# Side-chain swaps in a minibinder against V-type proton ATPase subunit F

Target, subunit F of the Schizosaccharomyces pombe V-type proton ATPase: MSSQSYRERTLVSVIGDDDTVTGMLLAGTGQVNENGDKNFFIITQKTTDEQIAEAFDDYTTKRKDIAIVLINQFAAERIRDRIENHVQAFPAVLEIPSKDDPYDPEKDSILRRVRKIIGE

Starting minibinder, 77 residues: MDQIEKLILGNMLIKLDYSKSKEEILEKFEKMVEENGFEDIKEEALSFGKEFIDEYKDKKLTYKEGQEFLLKYVAEN

Predicted structure:
């Protein structure tokens, strides 16, 4: 029996603060599917760890159309156990820095690389 | 292969056990390629994997450092 093809997973999802999600949407990641489901999740001051975990579980386990989950490092720390328990090849879970830190050329370089890759 | 495909395959590669030989790592990667539905691009995937392993193994990076290395590697290649 062949495994499900990676070609069925075409979307890049984003879990992060408003600035991060907005930047990745502008790079071309955002989608609302035919059921109204968004492939992005914005974390605010009121967002609970459980809500972040639910979004992560949705993108990694419930949905079968997501190839990559981008998640801010601060959010990943809030759900570290879920990240560590995700042992499957799909989706790839990539931790990315946020702009909330003081300016850091290395973090900015990482974000630019991510946007270049997903915009292609 | 496009850059998204390279990023997905690279993320699989950085999760492998780099205490083993390059040949053992590549053999495991080949099985993952077959088991995860990459058969139609298998030769390209294995060529990419061999080049990645050659550069990555000696760096002895943590998983998080590996993800940052991968982003640079894919963006530049």
């Amino acid at each position: 029996m062949s495994s499900q093809s990676y070609r069925e997973r075409t979307l890049v999802s984003v879990i992060g603060d408003d600035d991060t999600v907005t930047g990745m949407l502008l790079a071309g990641t955002g989608q609302v599917n035919e059921n109204g489901d968004k492939n992005f999740f914005i974390i605010t001051q009121k967002t609970t760890d459980e809500q972040i975990a639910e979004a992560f579980d949705d993108y990694t386990t419930k949905r079968k159309d997501i190839a990559i989950v981008l998640i801010n490092q601060f959010a990943a720390e809030r759900i570290r156990d879920r990240i560590e328990n995700h042992v499957q090849a799909f989706p790839a879970v990539l931790e990315i820095p946020s702009k909330d830190d003081p300016y850091d050329p290395e973090k900015d370089s990482i974000l630019r690389r991510v946007r270049k890759i997903i915009g292609e | 292969m496009d850059q998204i495909e390279k990023l997905i395959l690279g993320n699989m590669l950085i999760k492998l056990d780099y205490s083993k030989s390059k040949e053992e790592i590549l053999e495991k990667f080949e099985k993952m390629v077959e088991e995860n539905g990459f058969e139609d691009i298998k030769e390209e995937a294995l060529s990419f994997g061999k080049e990645f392993i050659d550069e990555y193994k000696d760096k002895k990076l943590t998983y998080k450092e590996g993800q940052e290395f991968l982003l640079k590697y894919v963006a530049e290649n």

The site centered on the target's hydrophobic strand residues Ile68, Ala92 and Leu94, flanked by Tyr6 and Arg7, a loop carrying Phe90, and a helix bearing Arg113 and Ile117. The binder covered it mainly with helices 1 and 4 and the loop after helix 2.

All structures, and the effect of every swap, came from computational prediction rather than measurement. Each mutant was built on, and compared with, the best binder so far, called the working design.

## Asn11Ile and Ile41Asp

The binder's Asn11, in helix 1, touched the target's Ala92, and loop residue Ile41 lay against its Tyr6. The double mutant ranked lower and was dropped. Asp41 hydrogen-bonded to Tyr6 and paired with the target's Arg7, while Ile11 stayed on Ala92. Helix 1 lost packing against the target's Ile68, Ala89 and Leu94, which may have outweighed those gains.

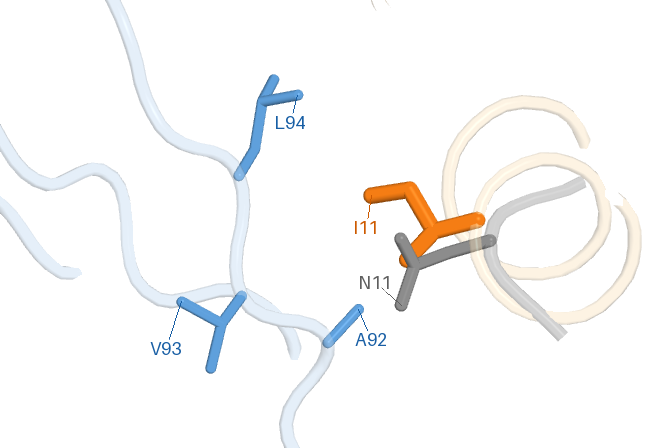
Asn11Ile, with the old side chain gray, the new one orange, and target residues Ala92, Val93 and Leu94 blue. Dashes in these pictures mark polar contacts in a single prediction; the text goes by what most predictions agree on, which may be fewer bonds.

## Ile8Leu and Lys72Glu

Ile8 in helix 1 rested on the target's Ile68 and Phe90, while Lys72 in helix 4 sat against its like-charged Arg113. The ranking hardly moved, and neither swap was kept. Leu8 traded Ile68 for the target's Tyr6 and Ala67, and Glu72 formed a salt bridge with Arg113, without evident net benefit.

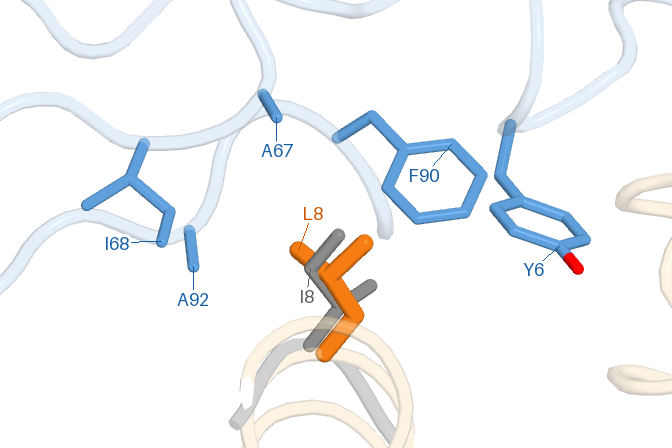
Ile8Leu among target residues Tyr6, Ala67, Ile68 and Phe90.

## Gln3Leu and Lys72Glu

Gln3 in helix 1, which grazed the target's Lys116, Ile117 and Glu120, was swapped along with Lys72. The predicted effect was about neutral, so the working design stood. Leu3 settled against Ile117 and Glu120, and Glu72 again paired with the target's Arg113, but lost packing on its Ile68 may have offset this.

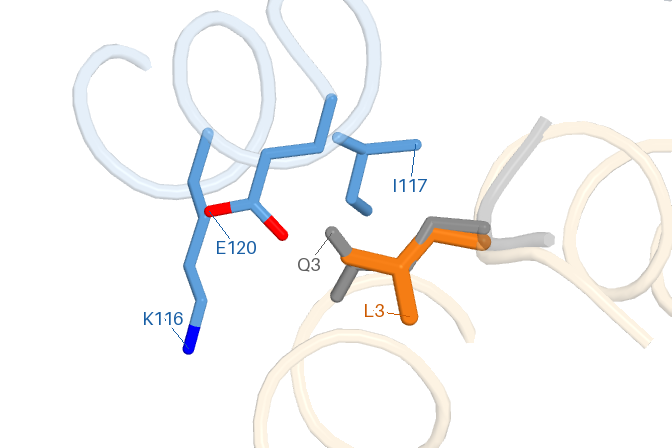
Gln3Leu beside target residues Lys116, Ile117 and Glu120.

## Phe38Met

In the binder's loop, Phe38 lay against the target's aromatic Tyr6 and Phe90. Methionine was slightly favored by the calculation and entered the working design. It kept the same partners, so the contacts offered no explanation, though a flexible chain may fit the rings more easily.

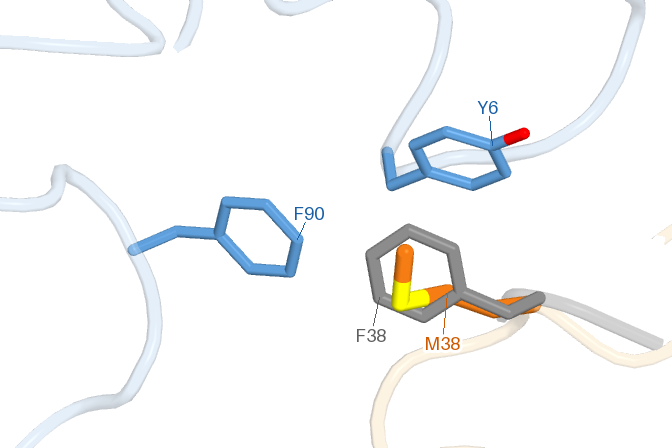
Phe38Met with target residues Tyr6 and Phe90.

## Met38Phe and Lys72Glu

Met38 touched the target's Tyr6 and Phe90, and Lys72 its Arg113. Swapping both was predicted to impair binding, and Met38 stayed. Both new residues kept those partners, but Glu72 formed no salt bridge this time. Undoing the methionine probably explained part of the decline.

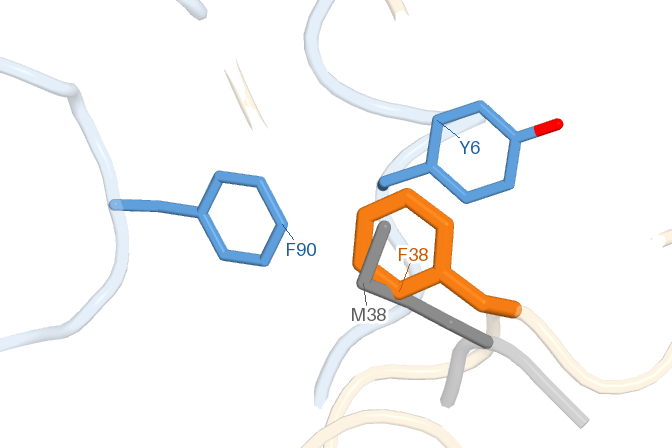
Met38Phe with target residues Tyr6 and Phe90.

## Gln67Ser

From helix 4, Gln67 hydrogen-bonded to the target's backbone at Val93 and Glu95 and leaned on Leu94. With serine the modelled interaction got stronger, and the swap was carried forward. Ser67 kept the Glu95 bond and Leu94 contact, while the binder's Asn11 took over bonding to Val93. The smaller side chain plausibly let both helices fit the strand better.

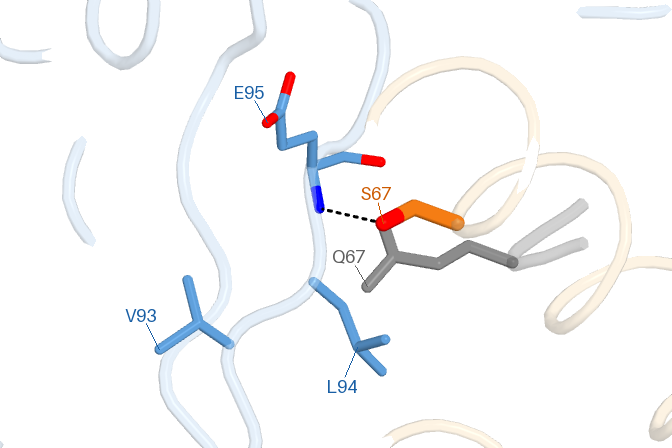
Gln67Ser alongside target residues Val93, Leu94 and Glu95.

## Ile8Leu and Lys64Arg

Ile8 contacted the target's Ile68 and Phe90, and Lys64 in helix 4 touched its Gln73. This mutant ranked higher and became the working design. Leu8 met the target's Tyr6, Ala67 and Phe90. Arg64 bonded to the Gln73 backbone and formed salt bridges with the target's Glu77 and Glu95, despite its nearby Arg80. Arginine's broad guanidinium group suits such bridging, but neither swap was tested alone.

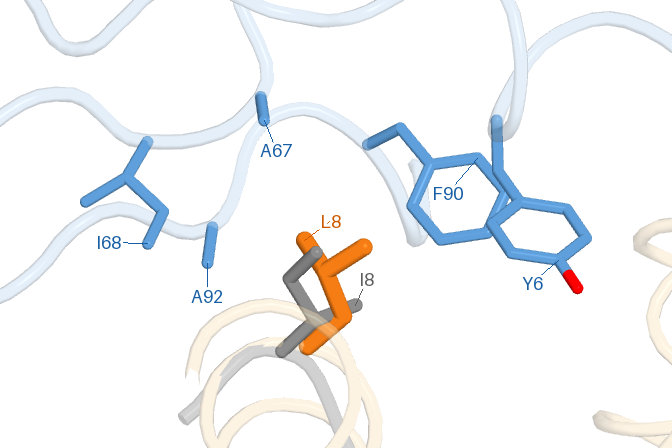
Ile8Leu with target residues Tyr6, Ala67, Ile68 and Phe90.

## Gly37Lys

Gly37 in the loop only brushed the target's Ser3 and Tyr6. The predicted effect was slightly negative, and glycine was retained. Lys37 contacted Ser3 and bonded to it through the backbone, but packing elsewhere on the target's Ala89 and Phe90 thinned, perhaps because the loop shifted.

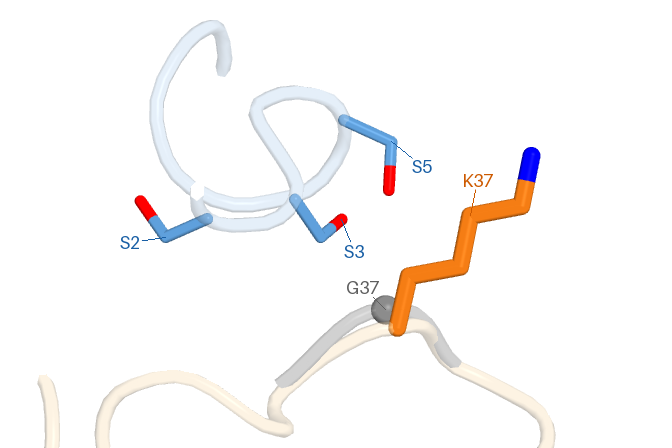
Gly37Lys near target residues Ser2, Ser3 and Ser5.

## Met38Val

Met38 spanned the target's Tyr6 and Phe90. The valine mutant ranked far lower and was discarded. Val38 still touched both rings and added a backbone hydrogen bond to the target's Gln4, so contacts alone did not explain the drop. A short, beta-branched residue may fill this space less well than methionine or phenylalanine.

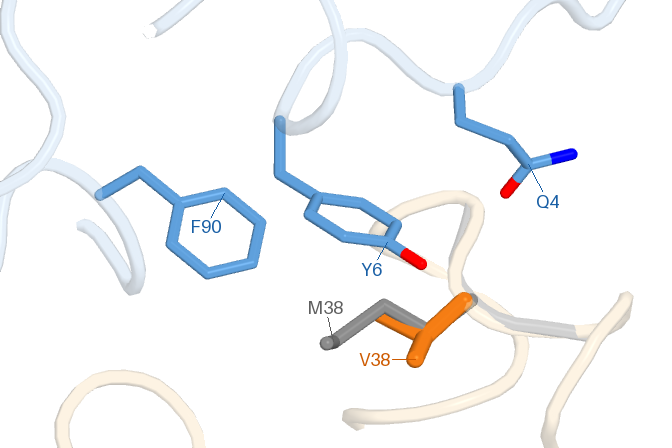
Met38Val with target residues Gln4, Tyr6 and Phe90.

## Asn11Leu

Asn11 lay against the target's Ala92 and Leu94 and bonded to its Val93 backbone. The calculation slightly disfavored leucine, which was not kept. Leu11 preserved the packing but could not make the hydrogen bond, suggesting that the bond was of modest value.

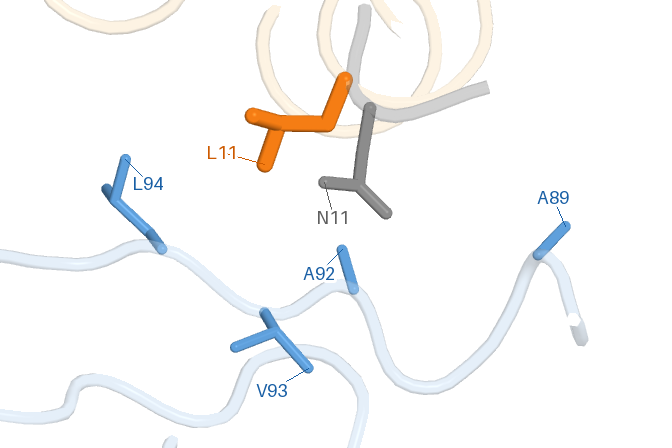
Asn11Leu beside target residues Ala92, Val93 and Leu94.

## Asp40Val

The loop's Asp40 formed a salt bridge with the target's Arg7. Valine made the modelled interaction slightly weaker, so aspartate remained. Val40 scarcely reached Arg7, and the missing charge pair was the likely cost.

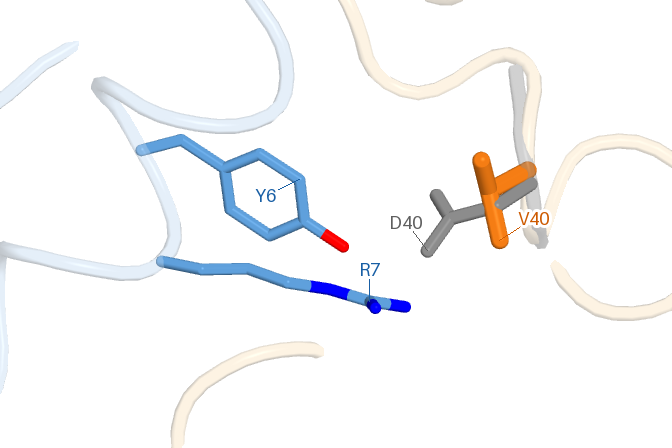
Asp40Val near target residues Tyr6 and Arg7.

## Asn36Leu

Asn36 in helix 2 rested against the target's Ala89 and Phe90. The swap had a negative predicted effect and was set aside. Leu36 kept both partners, but the binder's Met12 lost Phe90, possibly crowded out by the leucine.

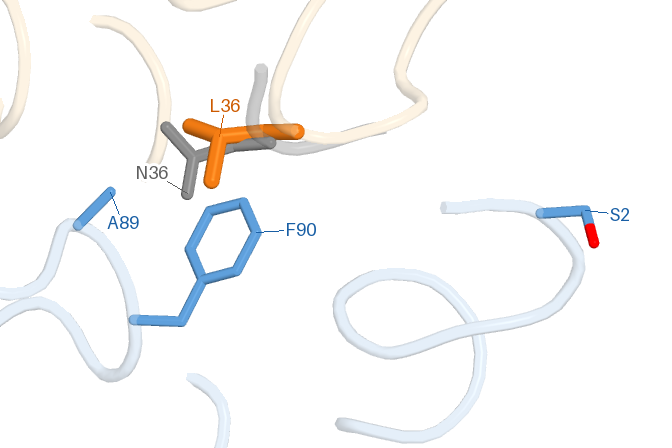
Asn36Leu with target residues Ser2, Ala89 and Phe90.

## Val74Met

Late in helix 4, Val74 sat against the target's Ile117. Methionine ranked lower and was rejected. Despite its length, Met74 only skimmed Ile117, and the binder's Lys72 lost its packing against the target's Arg113, suggesting a poorer fit between the helices.

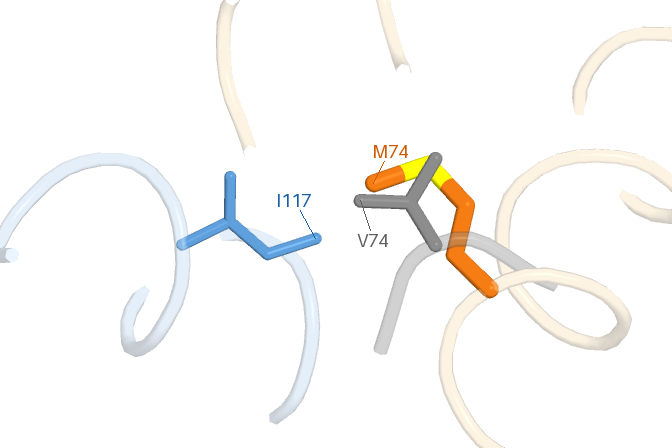
Val74Met beside target residue Ile117.

## Leu7Thr and Arg64Asn

Leu7 in helix 1 covered the target's Ile68 and Leu94, while Arg64 engaged its Gln73, Glu77 and Glu95. Together the swaps weakened the modelled interaction and were dropped. Thr7 held only Ile68, and the short, neutral Asn64 lost the salt bridges and backbone bond. Either loss could have been responsible.

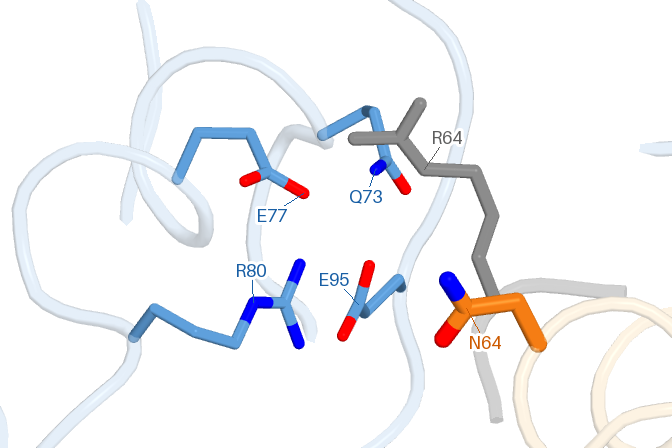
Arg64Asn among target residues Gln73, Glu77, Arg80 and Glu95.

## Asn11Ile and Glu76Lys

Asn11 bonded to the target's Val93 backbone, and Glu76 in helix 4 paired with its Arg113. The mutant ranked about level with the working design, which was retained. Both interactions disappeared, and Lys76 found no stable partner. New helix 1 packing against the target's Ile117 and Ile118 may have compensated.

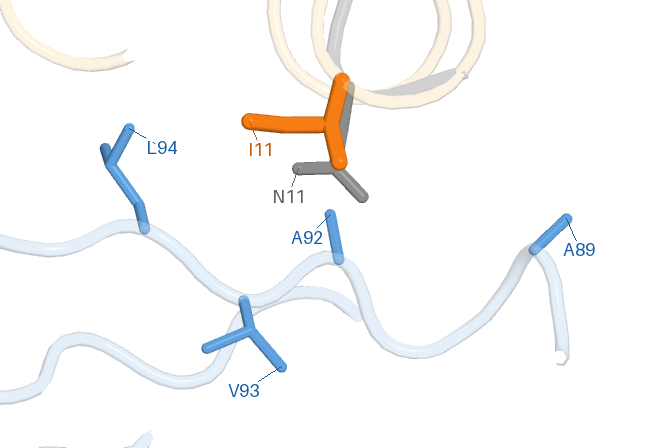
Asn11Ile with target residues Ala89, Ala92, Val93 and Leu94.

## Asn11Ile and Ser67Lys

Asn11 and Ser67 hydrogen-bonded to the target's backbone at Val93 and Glu95, respectively. This pair of swaps was strongly disfavored by the calculation and discarded. The binder could not be placed reliably, leaving no contacts to interpret. A long lysine may have crowded the strand, although it was never tested alone.

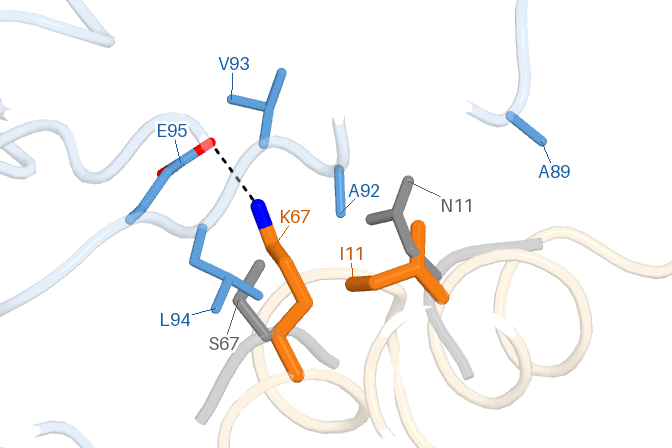
Asn11Ile and Ser67Lys with target residues Ala92, Val93, Leu94 and Glu95.

## Gly37Ser and Asp40Trp

In the loop, Gly37 lay near the target's Ser3 and Tyr6, and Asp40 paired with its Arg7. The predicted effect was strongly negative, and neither swap was kept. No dependable binding geometry emerged. Losing glycine's flexibility while replacing a charge with a bulky ring may have distorted the loop.

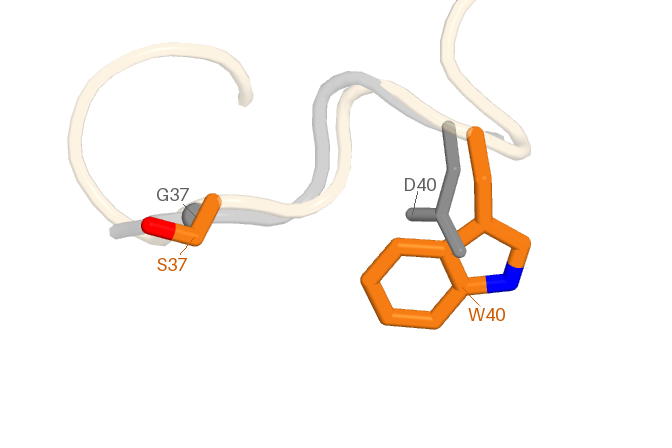
Gly37Ser and Asp40Trp, with the old binder laid onto the new pose and no target residue close enough to draw.

## Val74Ile

Val74, the neighbor of the target's Ile117, was enlarged by one carbon. The swap was predicted to impair binding, so valine stayed. Ile74 kept the contact, but the binder's Lys72 and Glu76 lost packing against the target's Arg113. As with methionine, extra bulk may have displaced the end of helix 4.

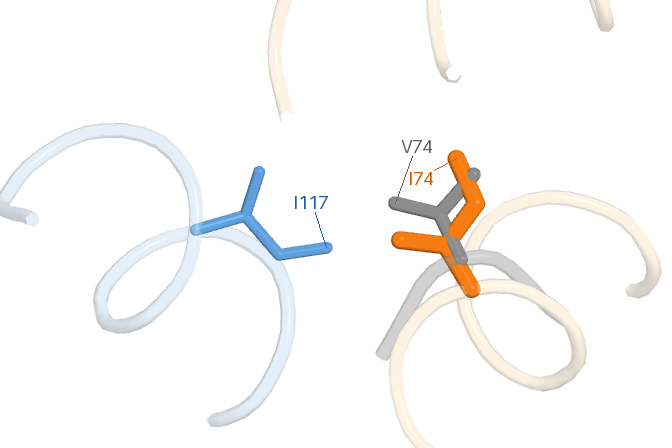
Val74Ile beside target residue Ile117.

## Ile8Leu, Phe38Met, Lys64Arg and Gln67Ser together

The best design carried these four swaps, ranked far higher than the start, and had a confidently predicted interface.

Final sequence: MDQIEKLLLGNMLIKLDYSKSKEEILEKFEKMVEENGMEDIKEEALSFGKEFIDEYKDKKLTYREGSEFLLKYVAEN

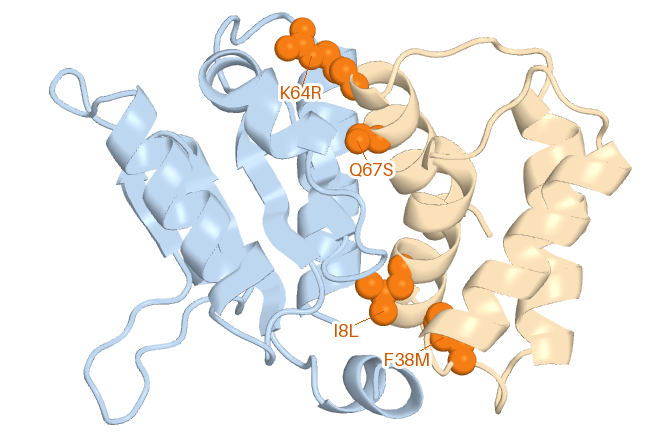
The final complex, with the target pale blue, the binder pale orange, and side chains that differ from the start as orange spheres.

## What this target wants from a binder

The predictions favored a hydrophobic center with polar anchors around it. The binder's Ile4, Leu7, Leu8 and Met12 covered the target's surface around Ile68, Phe90 and Leu94. Against the target's Tyr6 and Phe90, position 38 did best with a long, flexible methionine. Facing its Ile117, position 74 did best with a compact valine.

Along the target's Val93 to Glu95 backbone, the calculation preferred a small hydrogen-bonding serine at binder position 67 and, less firmly, asparagine at 11. Arg64 complemented the target's Glu77 and Glu95, although its gain came together with Leu8. Asp40 opposite the target's Arg7 appeared to help modestly.

The predictions argued against valine at binder position 38, larger residues at 74 and leucine at 36. They also strongly disfavored Asn11Ile with Ser67Lys, and Gly37Ser with Asp40Trp. No mutant carrying Glu72 ranked higher, even when it paired with the target's Arg113, so a new salt bridge was not enough to signal a better design.